Designing a minibinder against phosphomannomutase

The starting design is a helical minibinder of 71 residues that lays its long first helix across the strands of its target, a phosphomannomutase sequence from Campylobacterales, possibly a single domain. No experiment stands behind the structures or binding outcomes here; all are predictions.

Target sequence: MKRIIIEDKIFELSQIKQLYPAVEVFTGINDEVTQISLEWMDMESKGRVEVKRYAIFIVFKDDAKISFYYESREKLNIALKNIILK

Starting design: ESELERIRRGEDEAAERFDEEAYRRFERSGKAREFREAFERYRRTLRSMSPEQRRQFRRLFRLFRRLIREQ

The predicted pose of the binder on its target:
């Protein structure tokens, strides 16, 4: 039985469908927001996407979703580094 | 397939899915016209990577991958 600890919350690994980081960015239509990968963000040399916030998402096998949001890439990176797998 | 490999695969699949959706949304919003040259370079760069090069690129997020490996 494996568990993962994110932001001091414990989750059963077997109940997780997906676990991934992302960047929420504005599309330019009103306040519409979409997600891009960290890979896309790292390759964005001109800073043309407007970042809303950084995130870690957990989607469970029953399709429930938990979100952790961060103000900066550095804070996201720290949060990722602090994830514990037991 | 182990749970850790399943989770790692799911991370890759999620990123691919939402990057494609984001590109379509940028096209519909008209914002892609501002980015067109730079965005086409980005897509061309991604397509030119071998699977191995993509794995190396993704290792830039090694904190997440290292945690999975260290279990």
């Amino acid at each position: 039985m494996k568990r993962i600890i994110i932001e001091d919350k414990i989750f059963e690994l077997s109940q997780i469908k997906q676990l991934y980081p992302a960047v929420e960015v504005f599309t330019g239509i009103n306040d519409e927001v979409t997600q891009i990968s960290l890979e896309w963000m790292d390759m964005e040399s001109k800073g043309r996407v407007e970042v809303k916030r950084y995130a870690i998402f957990i989607v469970f096998k029953d399709d429930a979703k938990i979100s952790f949001y961060y103000e900066s890439r550095e804070k996201l990176n720290i949060a990722l580094k602090n994830i514990i797998l037991k | 397939e182990s749970e850790l490999e399943r989770i790692r695969r799911g991370e890759d699949e999620a990123a691919e899915r939402f990057d494609e959706e984001a590109y379509r949304r940028f096209e519909r919003s008209g914002k892609a016209r501002e980015f067109r040259e730079a965005f086409e370079r980005y897509r061309r760069t991604l397509r030119s990577m071998s699977p191995e090069q993509r794995r190396q690129f993704r290792r830039l997020f090694r904190l997440f991958r290292r945690l999975i490996r260290e279990q």

Along the binder's first helix, I7 rests on target L13, I16 and L19, while D19 hydrogen-bonds to target S37. Binder D19, A22 and F26 gather around target W40, joined by F39 and Y42 from the second helix. Binder R25 and R58 form salt bridges with target E32 and E39, respectively. This design is our first running best.

Problem: Is the R25L/R58P/L63A candidate predicted to be a stronger binder?

Solution: No, a weaker one. Leucine at binder position 25 lies against target T27 and T34 but cannot pair with E32, and the loop proline gives up the bridge to target E39. L63A, in the fourth helix, removes only a glancing contact. The lost charge pairs are the likeliest cost.

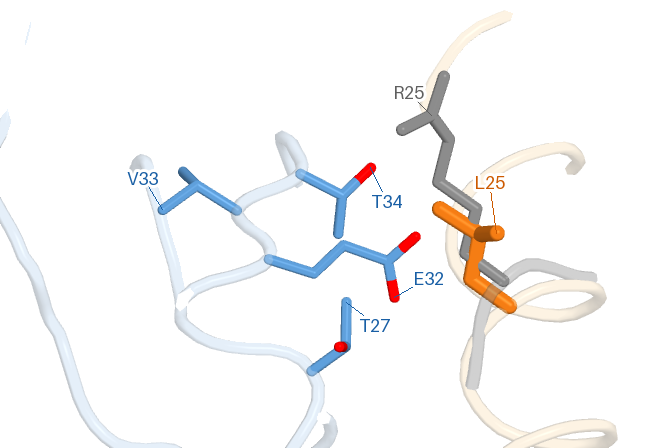
Binder R25L, with the old side chain gray, the new one orange, and target T27, E32, V33 and T34 blue. The close-ups each come from a single predicted structure, whose polar contacts are dashed; the discussion ignores those that don't recur across predictions.

Problem: Does G10R/D19S strengthen predicted binding?

Solution: No, it gets far weaker, and the candidate has no reliable pose. In the running best, binder G10 bonds through its backbone to target Q18, and D19 bonds to target S37. Arginine may crowd the first site, or serine may fall short at the second.

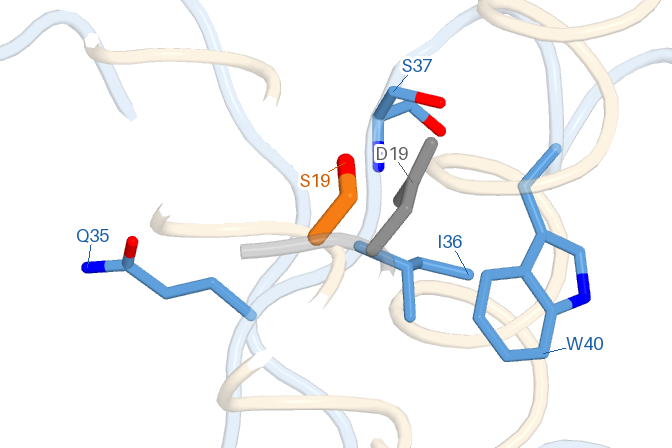
Binder D19S, laid onto the earlier design's pose, with target Q35, I36, S37 and W40.

Problem: Would swapping the running best for D19S/F39Y improve modelled binding?

Solution: No, this is a large setback, with no trustworthy placement. Both original residues touch target W40. Losing the aspartate is again a suspect, though tyrosine's added hydroxyl could also sit poorly beside that ring.

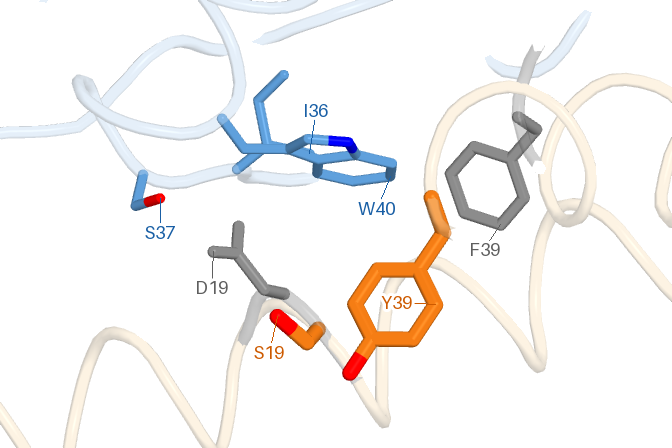
Binder D19S/F39Y with target I36, S37 and W40.

Problem: For predicted binding, is D19T/F57H an upgrade or a downgrade?

Solution: A downgrade. Threonine still touches target W40 but loses the hydrogen bonds to S37. In the third helix, histidine only grazes target E39, where phenylalanine lay against E39 and M43. The missing bonds are a plausible cause, though the edits are not separated.

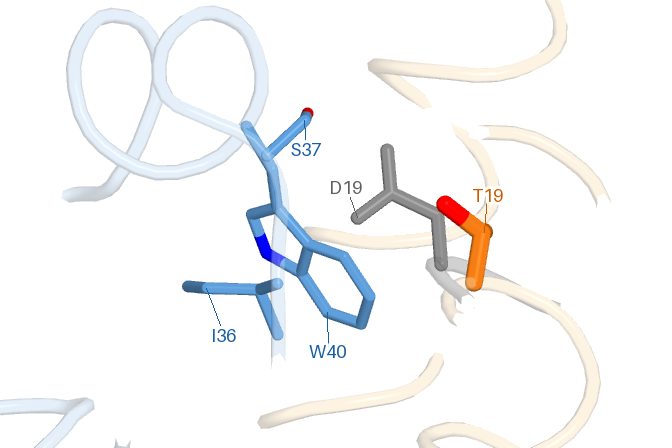
Binder D19T with target I36, S37 and W40.

Problem: Should we expect F26Y/F35D to be a stronger binder?

Solution: No, a far weaker one, whose position is uncertain. Binder F26 normally nestles among target V25, T27, T34 and W40, and binder F35 leans on target R48 and V49. Adding a hydroxyl to one and replacing the other with a charge probably disrupts nonpolar packing.

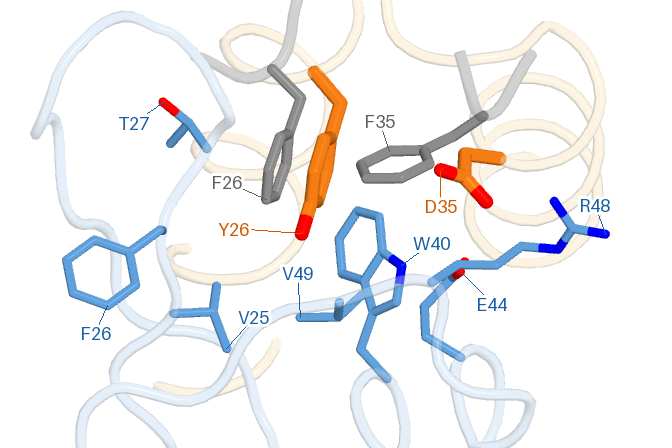
Binder F26Y/F35D with target V25, T27, W40, R48 and V49.

Problem: Does I7V/R25H/K31G strengthen computed binding?

Solution: No, it stays about the same. Valine keeps isoleucine's partners, histidine replaces the salt bridge to target E32 with a hydrogen bond, and glycine in the second helix sheds only faint contacts with target T27 and G28. Little of substance seems to change.

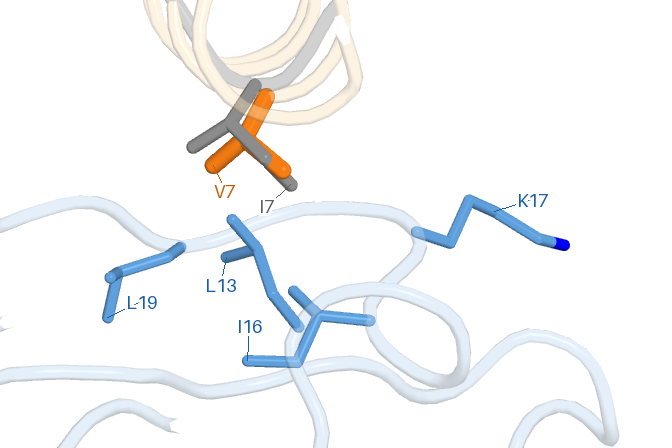
Binder I7V with target L13, I16, K17 and L19.

Problem: Would moving to K31L/L63A improve predicted binding?

Solution: No, it is a severe setback, and no dependable pose emerges. Binder K31 only brushes target T27 and G28, and binder L63 only brushes target N77, so the contacts do not explain a loss this large.

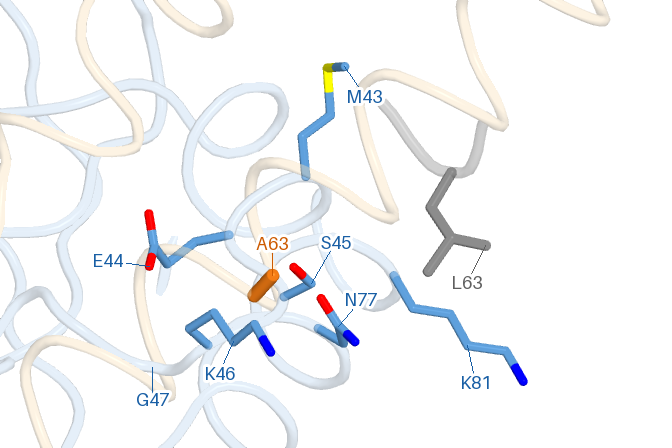
Binder L63A, overlaid on the earlier design's pose, with target residues including N77 and K81.

Problem: Is E3G/R6G/L67Y a predicted upgrade or downgrade?

Solution: A steep downgrade, with the pose unresolved. In the running best, binder E3 touches target L13, binder R6 bonds to the backbone of target L13 and I16, and binder L67 meets target I83. The glycines remove contacting side chains and may loosen the first helix, though tyrosine's bulk could also matter.

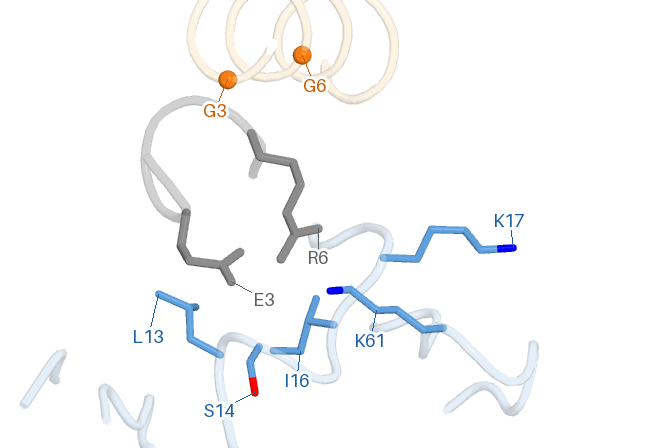
Binder E3G/R6G, set on the earlier design's pose, with target L13, S14, I16 and K61.

Problem: Is G10H/F35D/L67W modelled as a stronger binder?

Solution: No, as a far weaker one that cannot be placed with confidence. Histidine adds bulk near target Q18, tryptophan adds it near target I83, and aspartate removes the ring facing target R48 and V49. F35D recurs in a large loss, but any of these edits could contribute.

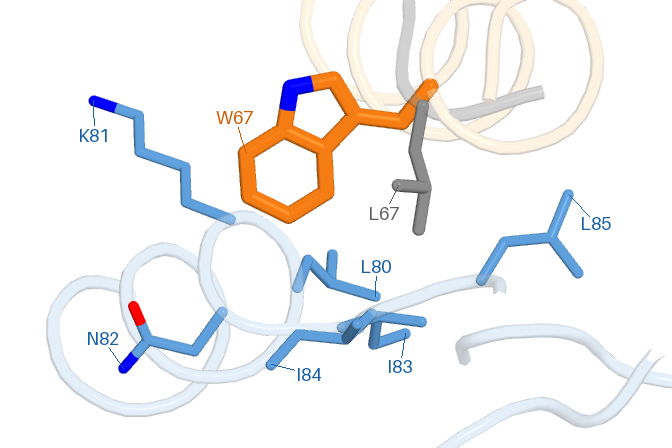
Binder L67W with target L80, K81, I83 and L85.

Problem: Does R8L/F57S strengthen predicted binding?

Solution: Yes, greatly, and this candidate becomes the running best. Binder position 8 has no lasting target contact before or after, and serine 57 merely skims target E39, giving up M43. The gains appear elsewhere: binder Y23 meets target W40, binder R41 bonds to the backbone of target M43, and binder Y42 bonds to target S37. Meanwhile, binder G10 and E11 lose contacts. Perhaps the binder settles differently, but neither edit can take the credit alone.

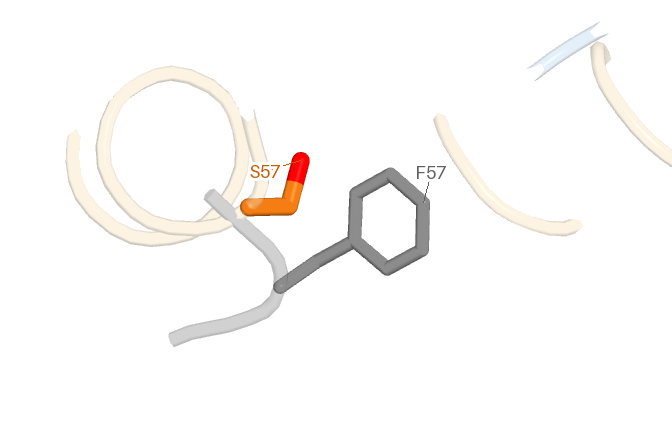
Binder F57S, with the old binder laid onto the new pose and no target residue near enough to draw.

Problem: Would adding A22T/Q71M to this running best improve modelled binding?

Solution: No, it is a lateral change. Threonine keeps alanine's contacts and adds hydrogen bonds to target T34 and the Q35 backbone, while the terminal methionine settles against target M1. Binder E3, R25 and F26 lose some packing, which may offset the gains.

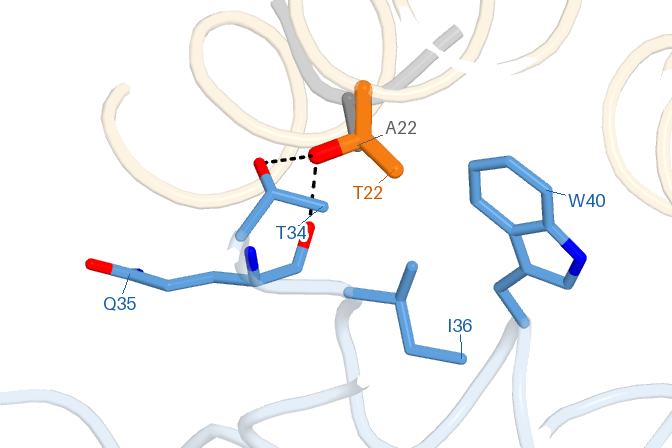
Binder A22T with target T34, Q35, I36 and W40.

Problem: For computed binding, is D19E/A38L/R58E an upgrade or a downgrade?

Solution: A large downgrade. The longer glutamate at binder position 19 still bonds to target S37, but no longer to its backbone. Leucine in the second helix touches target M43 where alanine touched E44. R58E breaks the bridge to target E39 and may repel it. The recently gained contacts of binder Y23, R41 and Y42 also vanish.

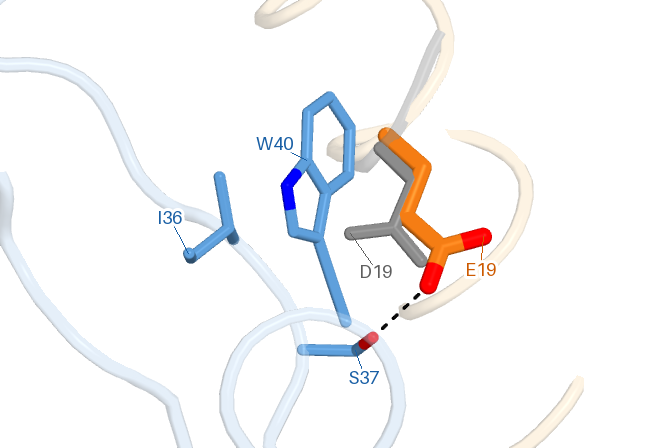
Binder D19E with target I36, S37 and W40.

Problem: Is R25K/F39M expected to be a stronger binder?

Solution: No, a much weaker one. Lysine keeps the positive charge and touches target T27, yet loses the E32 bridge and T34 contact. Methionine still reaches target W40, though it may fit less well than a flat ring. Similar chemistry need not preserve geometry.

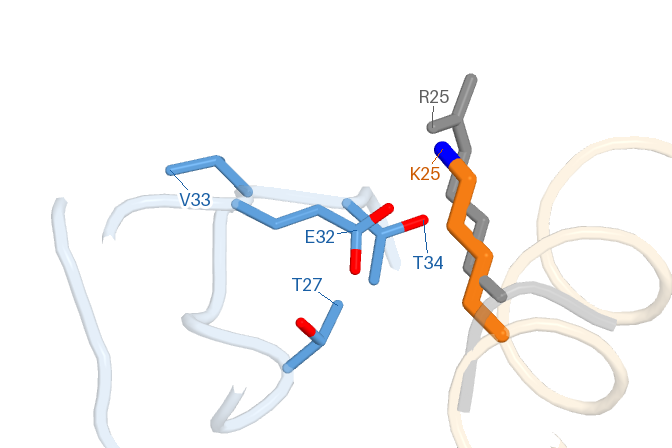
Binder R25K with target T27, E32, V33 and T34.

Problem: Does E3D/F18D strengthen predicted binding?

Solution: No, it is about unchanged. Binder D3 retains contact with target L13 and S14. In the middle of the first helix, F18 spans target Y20, A22, Q35, I36 and S37, whereas aspartate keeps only Q35 and hydrogen-bonds to it. That bond and contacts gained elsewhere may compensate.

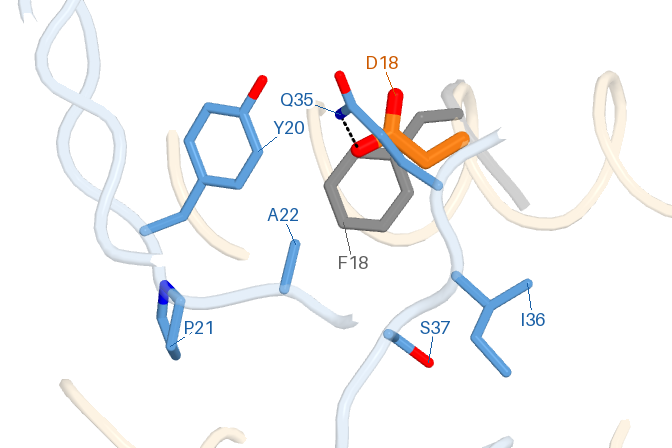
Binder F18D with target Y20, A22, Q35, I36 and S37.

Problem: Would swapping the running best for F18A/K31R/A38S improve computed binding?

Solution: No, it is a sideways move. Alanine 18 retains only target Q35. Arginine 31 trades packing against target T27 and G28 for a bond to the R48 backbone, and serine 38 adds hydrogen bonds to target W40 and E44. These may balance the lost ring, or the ring may matter little.

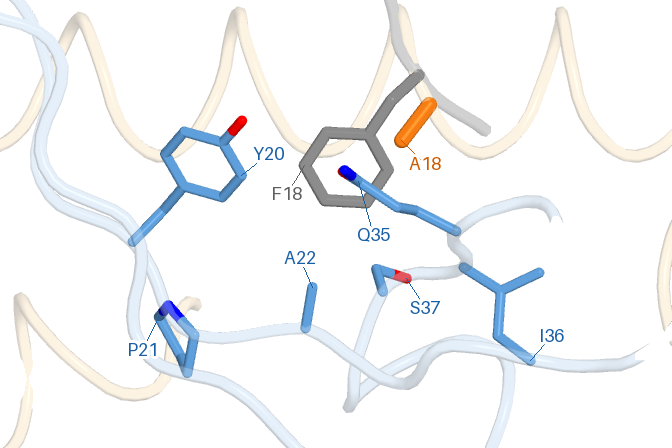
Binder F18A with target Y20, A22, Q35, I36 and S37.

Problem: For predicted binding, is K31R/A38S/L63E an upgrade or a downgrade?

Solution: An upgrade, and the new running best. Arginine 31 now bonds to the backbone of target F26, T27 and R48, a job suited to its branched hydrogen-bond donor group. Serine 38 again bonds to target W40 and E44. Glutamate 63 keeps leucine's contact with target L80 and reaches the oppositely charged K81. Compared with the previous candidate, this one both retains binder F18 and adds L63E, so either could make the difference.

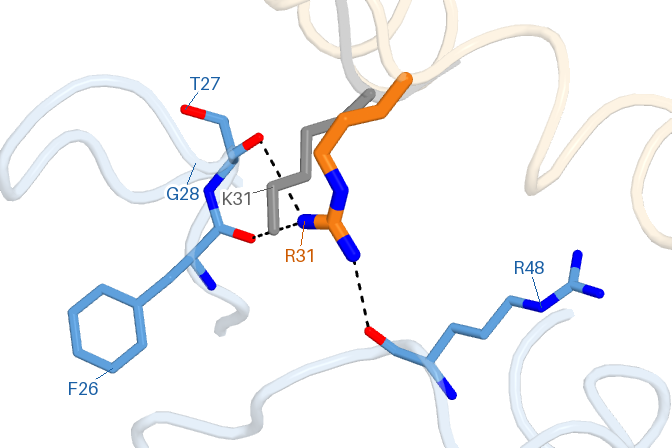
Binder K31R with target F26, T27, G28 and R48.

The overall best carries R8L/K31R/A38S/F57S/L63E and is predicted to bind far better than the start.

Final design: ESELERILRGEDEAAERFDEEAYRRFERSGRAREFRESFERYRRTLRSMSPEQRRQSRRLFREFRRLIREQ

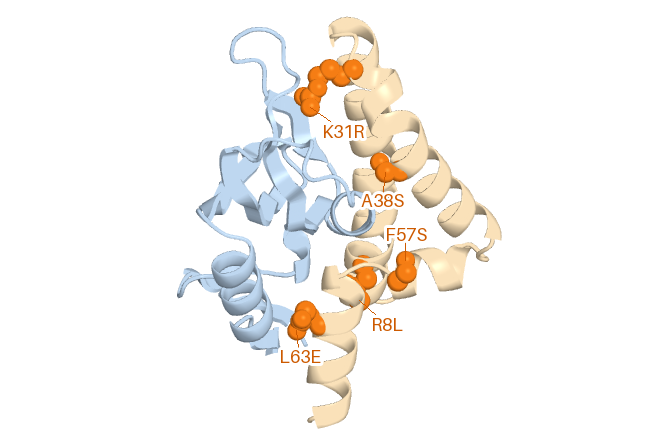
The whole final complex, with the target pale blue, the binder pale orange, and side chains that differ from the start as orange spheres.

What, then, does this target want? The predictions favor a binder that surrounds target W40 with aromatic side chains at positions 23, 26, 39 and 42, and holds target S37 with aspartate at 19. They favor arginines at binder positions 25 and 58 facing target E32 and E39, phenylalanine at 35, and hydrogen bonds from arginine at 31 and a small serine at 38. Binder L8 and S57 are favored as a pair, and E63 in company with R31 and S38.

Binder position 7 appears to tolerate valine, and position 18 accepts smaller residues despite its broad contacts. Because every edit comes with others, the warnings are inferences too: the predictions discourage replacing binder D19, making binder F35 acidic, stripping the start of the first helix to glycines, and breaking the polar links to target E32 and E39.